# Mutating a nanobody against ferrous iron transport protein A

The target is ferrous iron transport protein A from unclassified Planctomycetaceae: MSYTTGMELVPLCAMTAGETGLIREVDGTADFVKRLCEMGLSHGSEIQMLTPGTPCIVAVNHQRISLRGDDEMAIYVEILRPALKN

The starting nanobody, numbered sequentially along its chain, is: DVQLVESGGGLVQAGGSLGLSCAASGTTSKILKMGWYRQAPGKQREMVATSYRRGITEYADSAKGRFTISRDNAKNTVYLQMNSLKPEDTAVYYCNYVLAPSPRIIDEYWGQGTQVTVSS

In silico complex, binder last:
Amino acid sequence: MSYTTGMELVPLCAMTAGETGLIREVDGTADFVKRLCEMGLSHGSEIQMLTPGTPCIVAVNHQRISLRGDDEMAIYVEILRPALKN
Amino acid sequence: DVQLVESGGGLVQAGGSLGLSCAASGTTSKILKMGWYRQAPGKQREMVATSYRRGITEYADSAKGRFTISRDNAKNTVYLQMNSLKPEDTAVYYCNYVLAPSPRIIDEYWGQGTQVTVSS
Repeated sequence: MSYTTGMELVPLCAMTAGETGLIREVDGTADFVKRLCEMGLSHGSEIQMLTPGTPCIVAVNHQRISLRGDDEMAIYVEILRPALKN
Repeated sequence: DVQLVESGGGLVQAGGSLGLSCAASGTTSKILKMGWYRQAPGKQREMVATSYRRGITEYADSAKGRFTISRDNAKNTVYLQMNSLKPEDTAVYYCNYVLAPSPRIIDEYWGQGTQVTVSS
């Protein structure tokens, strides 16, 4: 399995249910970034979208986490795709 | 109005070195990712090196140990230092910028490409 060439970086809110990706950037208030880091959401962490929306439900470290991606907060995810099947 | 300008390509003998640069103008948006890709005739475009925010970098296996990506955020410029060049490195090299104008928008831009030719 290999990744496709080209960019697949998306905001978390653009992920569809079932998509898996790696967190590449977390942007927001210092408190927001700190809370996410404490929950294990940092650069390179694997994340899966379970229920899109505001709030959304995601899986990280086999735990379901509810995230409210509001106006001043952004999580950017590089989508993991199997080669030749997307 | 975002423009990417690559420079630094050319002809070099095997074992030699080249430095590429790519400057972005026409934007004040946050830059999430800067990178270099290459495409040889008849081949698919492939990632060579990628620089993310906070100094995190990734390299293709073929580039590791020979190529170094760096960036100057004040100038919105990304660099690729290529050492120990081989004929198989011959390709058109493209810079790629991924910008976030707002928290929910991602824009991707590509340069026009610069030719690198490595003779044996």

All structures and binding outcomes here are computed predictions, not laboratory measurements.

## Trial 1: R53Y and A100E

For R53Y with A100E, predicted binding is down. In the starting design, binder Arg53 in CDR2 forms a salt bridge with target Glu25, and Ala100 in CDR3 rests against target Tyr76. The variant cannot be placed reliably, so the lost charge pair and the new carboxylate are only suspects. The starting design remains the template, the best design so far.

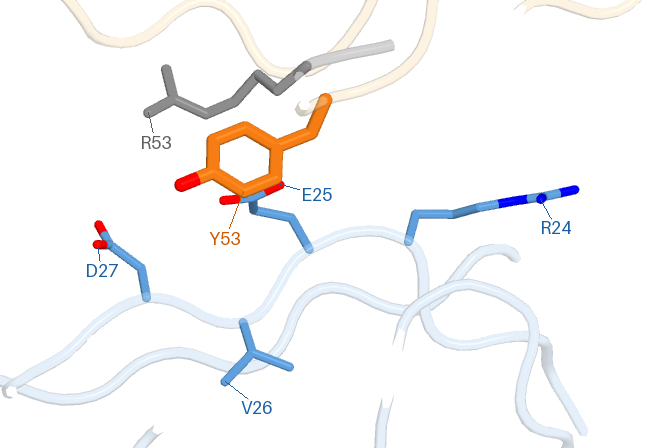
R53Y is overlaid on the earlier pose near target Glu25 and Asp27, with the old side chain gray, the new one orange and target residues blue. Each close-up shows one of several predicted models, with close polar atoms joined by dashes; some don't hold up in repeat predictions, and the text doesn't count them.

## Trial 2: K30L and L32H

Where K30L and L32H are made, modelled affinity slips. In the template's CDR1, Lys30 pairs with target Asp27, while Leu32 lies against target Leu9 and Tyr76. Removing the charge or making the hydrophobic contact more polar could each be costly, but the variant's uncertain pose cannot settle which.

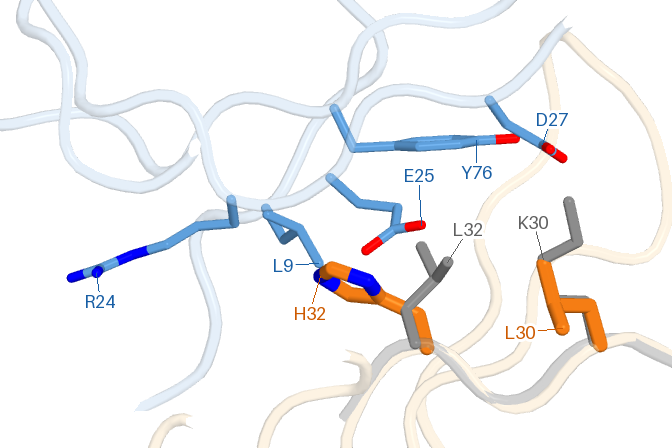
K30L and L32H are overlaid on the earlier pose near target Leu9, Asp27 and Tyr76.

## Trial 3: K33R and V98I

K33R with V98I makes for an essentially unchanged binder in the prediction. Binder Lys33 forms a salt bridge with target Glu78, and Val98 contacts target Leu9. Both mutations conserve side-chain character, which may explain the tolerance, although no dependable pose emerges. Neither is kept.

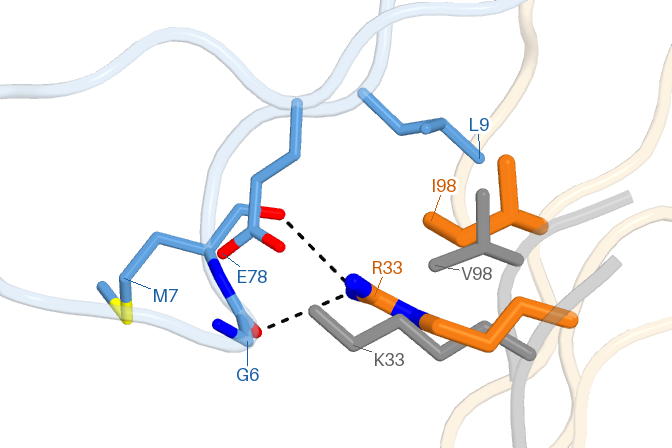
K33R and V98I are shown with target Met7, Leu9 and Glu78.

## Trial 4: R104S

Carrying R104S, the nanobody is expected to bind worse than the template. Arg104 in CDR3 lies against target Cys13 and hydrogen-bonds to the backbone of target Gly69. Serine is probably too short to do either, though its placement is uncertain.

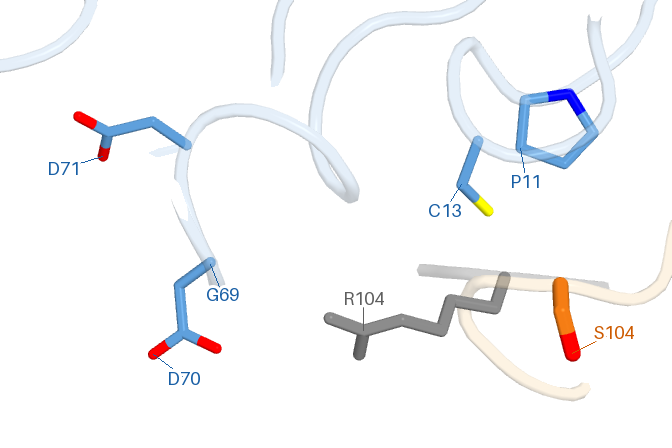
R104S is shown with target Cys13 and Gly69.

## Trial 5: K33I and I106L

With K33I and I106L, predicted binding improves. Binder position 33 exchanges its salt bridge to target Glu78 for hydrophobic contact with target Leu9. In CDR3, Leu106 covers the same target residues as isoleucine did: Leu9, Val10, Pro11 and Tyr76.

The pose also shifts. Binder Tyr37 and Tyr52 reach target Gly6 and Met7, respectively, while the losses include the salt bridge from binder Arg53 to target Glu25. This trial alone cannot divide the credit, and both mutations enter the template.

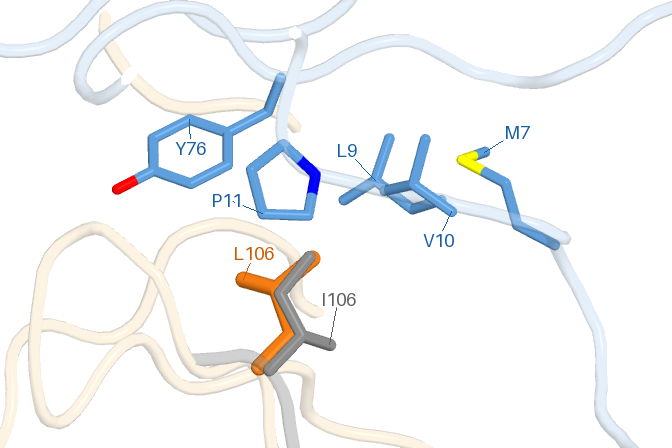
I106L is shown with target Leu9, Val10, Pro11 and Tyr76.

## Trial 6: L106I

For the reversion L106I, computed binding is about flat. Binder Ile106 retains target Leu9 and Tyr76 but loses Val10 and Pro11, while binder Ala100 gains contact with that tyrosine. Since undoing this mutation matters little, K33I probably accounts for the preceding gain. The template keeps Leu106.

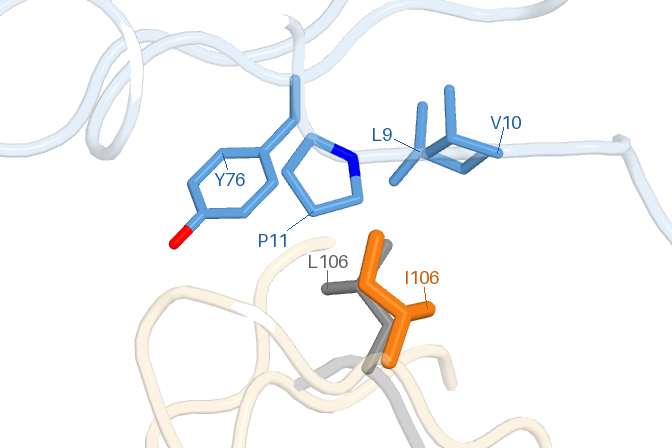
L106I is shown with target Leu9, Val10, Pro11 and Tyr76.

## Trial 7: I56R

Where I56R is made, predicted affinity falls sharply. Ile56 in CDR2 sits against target His43. Arginine may disrupt that fit and bring positive charge too near target Arg24, but there is no reliable pose to confirm this.

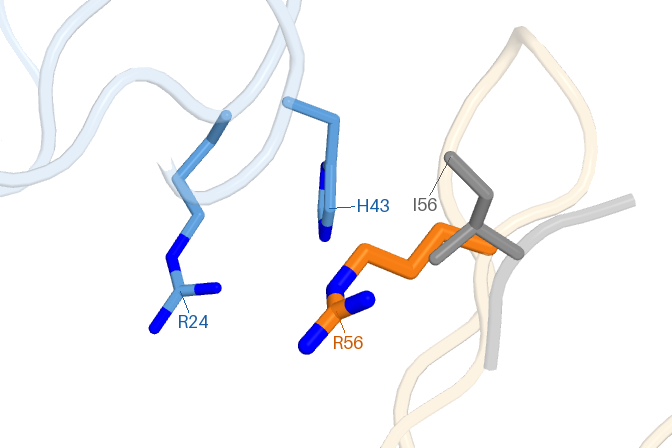
I56R is overlaid on the earlier pose beside target Arg24 and His43.

## Trial 8: L106S

L106S makes for a worse binder in the model. Binder Leu106 covers the hydrophobic patch around target Leu9, whereas serine only grazes that residue. The nanobody shifts, bringing its Pro101 onto target Val10 and Pro11 but pulling its Ile33 off target Leu9. A small polar side chain seems unable to anchor the original arrangement.

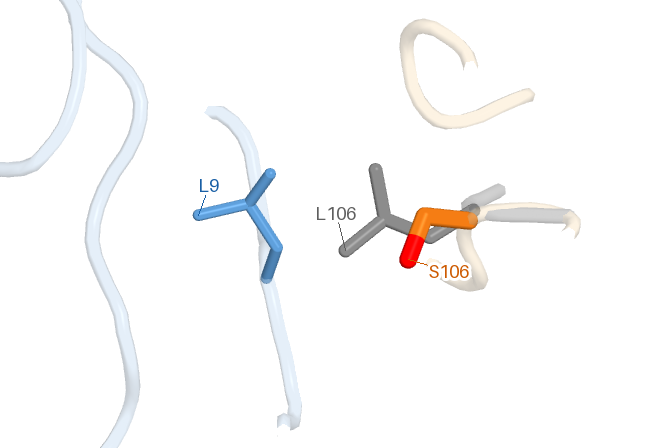
L106S is shown near target Leu9, with the old binder overlaid on the new pose.

## Trial 9: Y52I

With Y52I, predicted binding deteriorates greatly. Tyr52 in CDR2 nestles among target Met7, Arg24, Glu25 and His43. The variant's pose is unresolved, but branched isoleucine plausibly cannot replace the broad, flat surface of a ring.

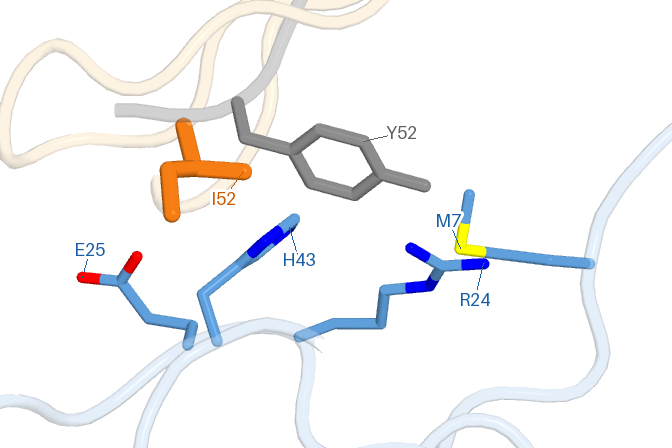
Y52I is shown with target Met7, Arg24, Glu25 and His43.

## Trial 10: R104Y

For R104Y, modelled binding is down. In the current template, Arg104 contacts target Cys13 and Met73, and the variant yields no trustworthy pose. Since both small serine and bulky tyrosine fare worse, arginine's charge or flexible reach may matter more than size alone.

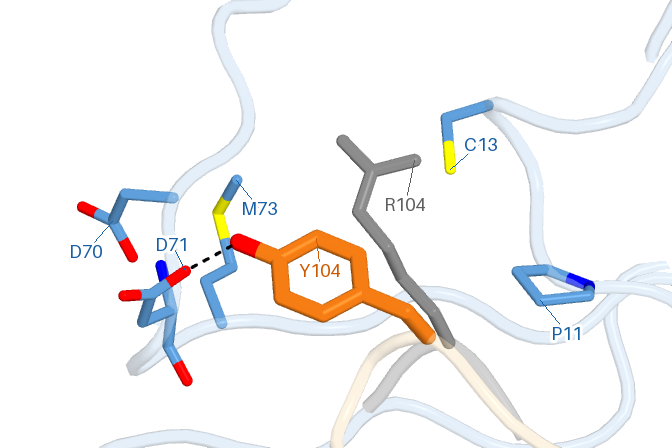
R104Y is shown with target Cys13, Asp70, Asp71 and Met73.

## Trial 11: V98W

Where V98W is made, predicted affinity climbs steeply. The template's Val98, in CDR3, scarcely reaches target Leu9, whereas tryptophan presses against both Leu9 and Met7. Its large indole ring appears to fill space that valine leaves empty. Binder Ile33 also gains contact with target Glu25, and binder Tyr52 forms a hydrogen bond to target Arg24. V98W joins the template.

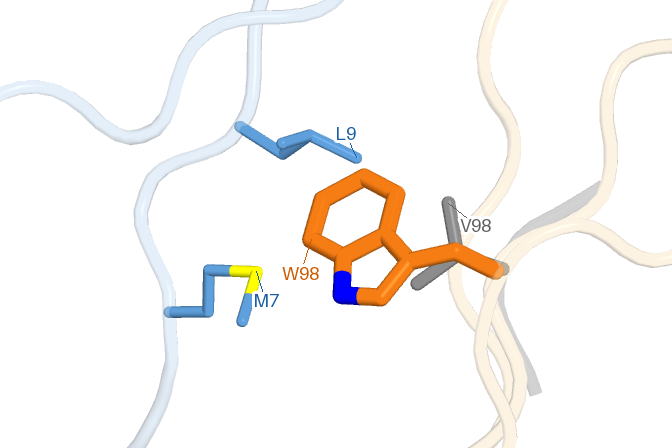
V98W is shown with target Met7 and Leu9.

## Trial 12: K30Y

K30Y is predicted to make a worse binder. Binder Lys30 forms a salt bridge with target Asp27, while tyrosine finds no lasting partner. A new contact between binder Pro103 and target Asp71 evidently does not compensate. This single mutation suggests that the charge pair is useful, consistent with trial 2.

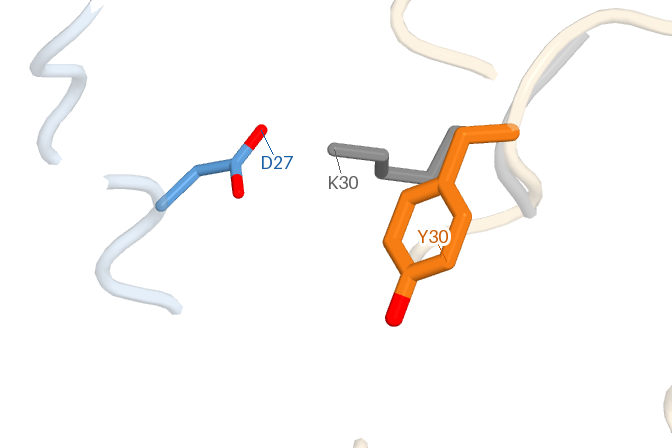
K30Y is shown with target Asp27.

## Trial 13: E58Y

Carrying E58Y, the nanobody is expected to bind less well than the template. Glu58 in CDR2 forms a salt bridge with target Arg24. Tyrosine instead hydrogen-bonds to target Arg24 and His43 and leans on the latter, while binder Tyr52 loses target Met7. The new neutral contacts seem worth less than the charge pairing and packing they displace.

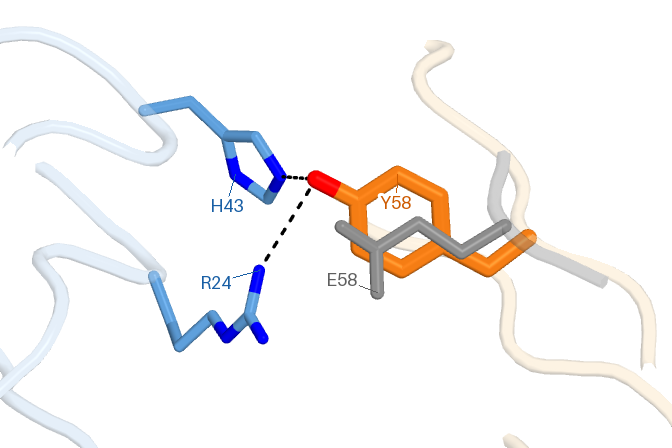
E58Y is shown with target Arg24 and His43.

## Trial 14: Y52F

With Y52F, computed binding improves. Binder Phe52 gives up the hydrogen bond to target Arg24 but still fits against target Met7, Arg24, Glu25 and His43, so the hydroxyl appears dispensable. In the binder's framework, Tyr37 and Gln44 gain contact with target Thr5, and Met47 with target Met1. This closer fit to the target's N-terminal segment may explain the gain. Y52F is carried forward.

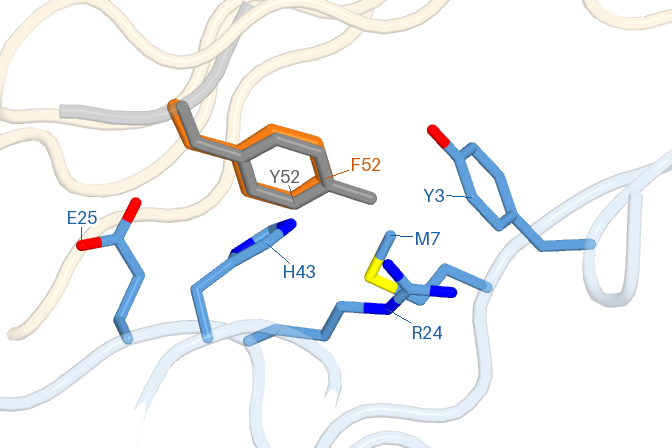
Y52F is shown with target Tyr3, Met7, Arg24, Glu25 and His43.

## Trial 15: F52S

For F52S, predicted binding is far down. Binder Ser52 merely brushes target Arg24 and Glu25. Despite some new contacts elsewhere, binder Met47 loses target Met1 and Tyr3, and binder Thr50 loses its hydrogen bond to the same tyrosine. Together with Y52I, this suggests that an aromatic ring here supports the surrounding interface.

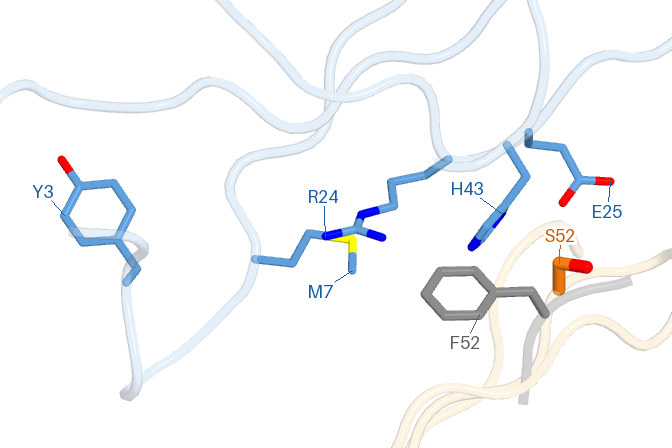
F52S is shown with target Tyr3, Met7, Arg24, Glu25 and His43.

## Trial 16: L106V

Where L106V is made, modelled affinity is roughly preserved. Binder Val106 loses target Val10 but keeps Leu9, Pro11 and Tyr76, the last now also touched by binder Ala100. Unlike serine, valine apparently offers enough nonpolar surface for this patch. The template retains leucine.

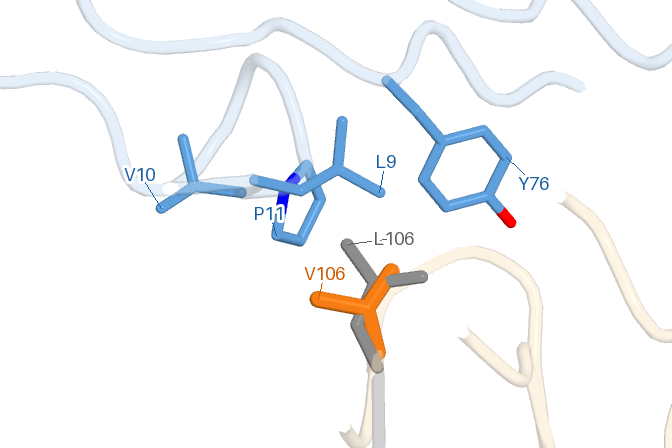
L106V is shown with target Leu9, Val10, Pro11 and Tyr76.

## What this target wants from a binder

The best design carries K33I, Y52F, V98W and I106L and is predicted to bind far better than the starting nanobody, with a confidently modelled interface: DVQLVESGGGLVQAGGSLGLSCAASGTTSKILIMGWYRQAPGKQREMVATSFRRGITEYADSAKGRFTISRDNAKNTVYLQMNSLKPEDTAVYYCNYWLAPSPRILDEYWGQGTQVTVSS

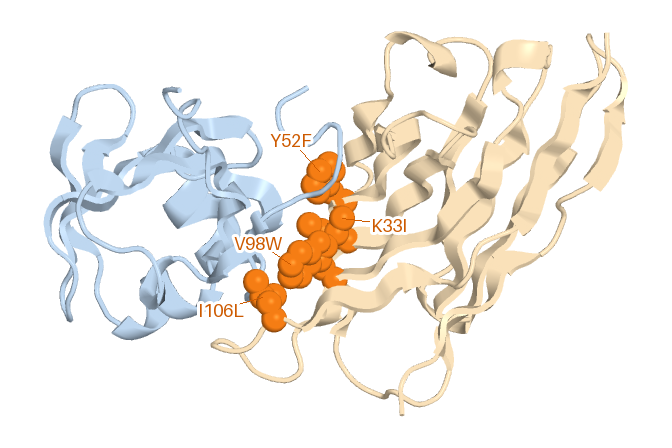
The whole final complex shows the target in pale blue and the binder in pale orange, with side chains that differ from the start as orange spheres.

The predictions favor hydrophobic coverage around target Met7 and Leu9, supplied by tryptophan at binder position 98, isoleucine at 33 and an aliphatic residue at 106, where leucine, isoleucine and valine serve similarly. At binder position 52 they favor an aromatic ring, with phenylalanine ahead of tyrosine.

Around this core, they favor keeping binder Lys30 and Glu58 opposite target Asp27 and Arg24, binder Ile56 against target His43, and binder Arg104 beside target Cys13. They disfavor removing the ring at 52, placing serine at 106 or arginine at 56, and trading the charged residues at 30, 58 and 104 for the neutral ones tried.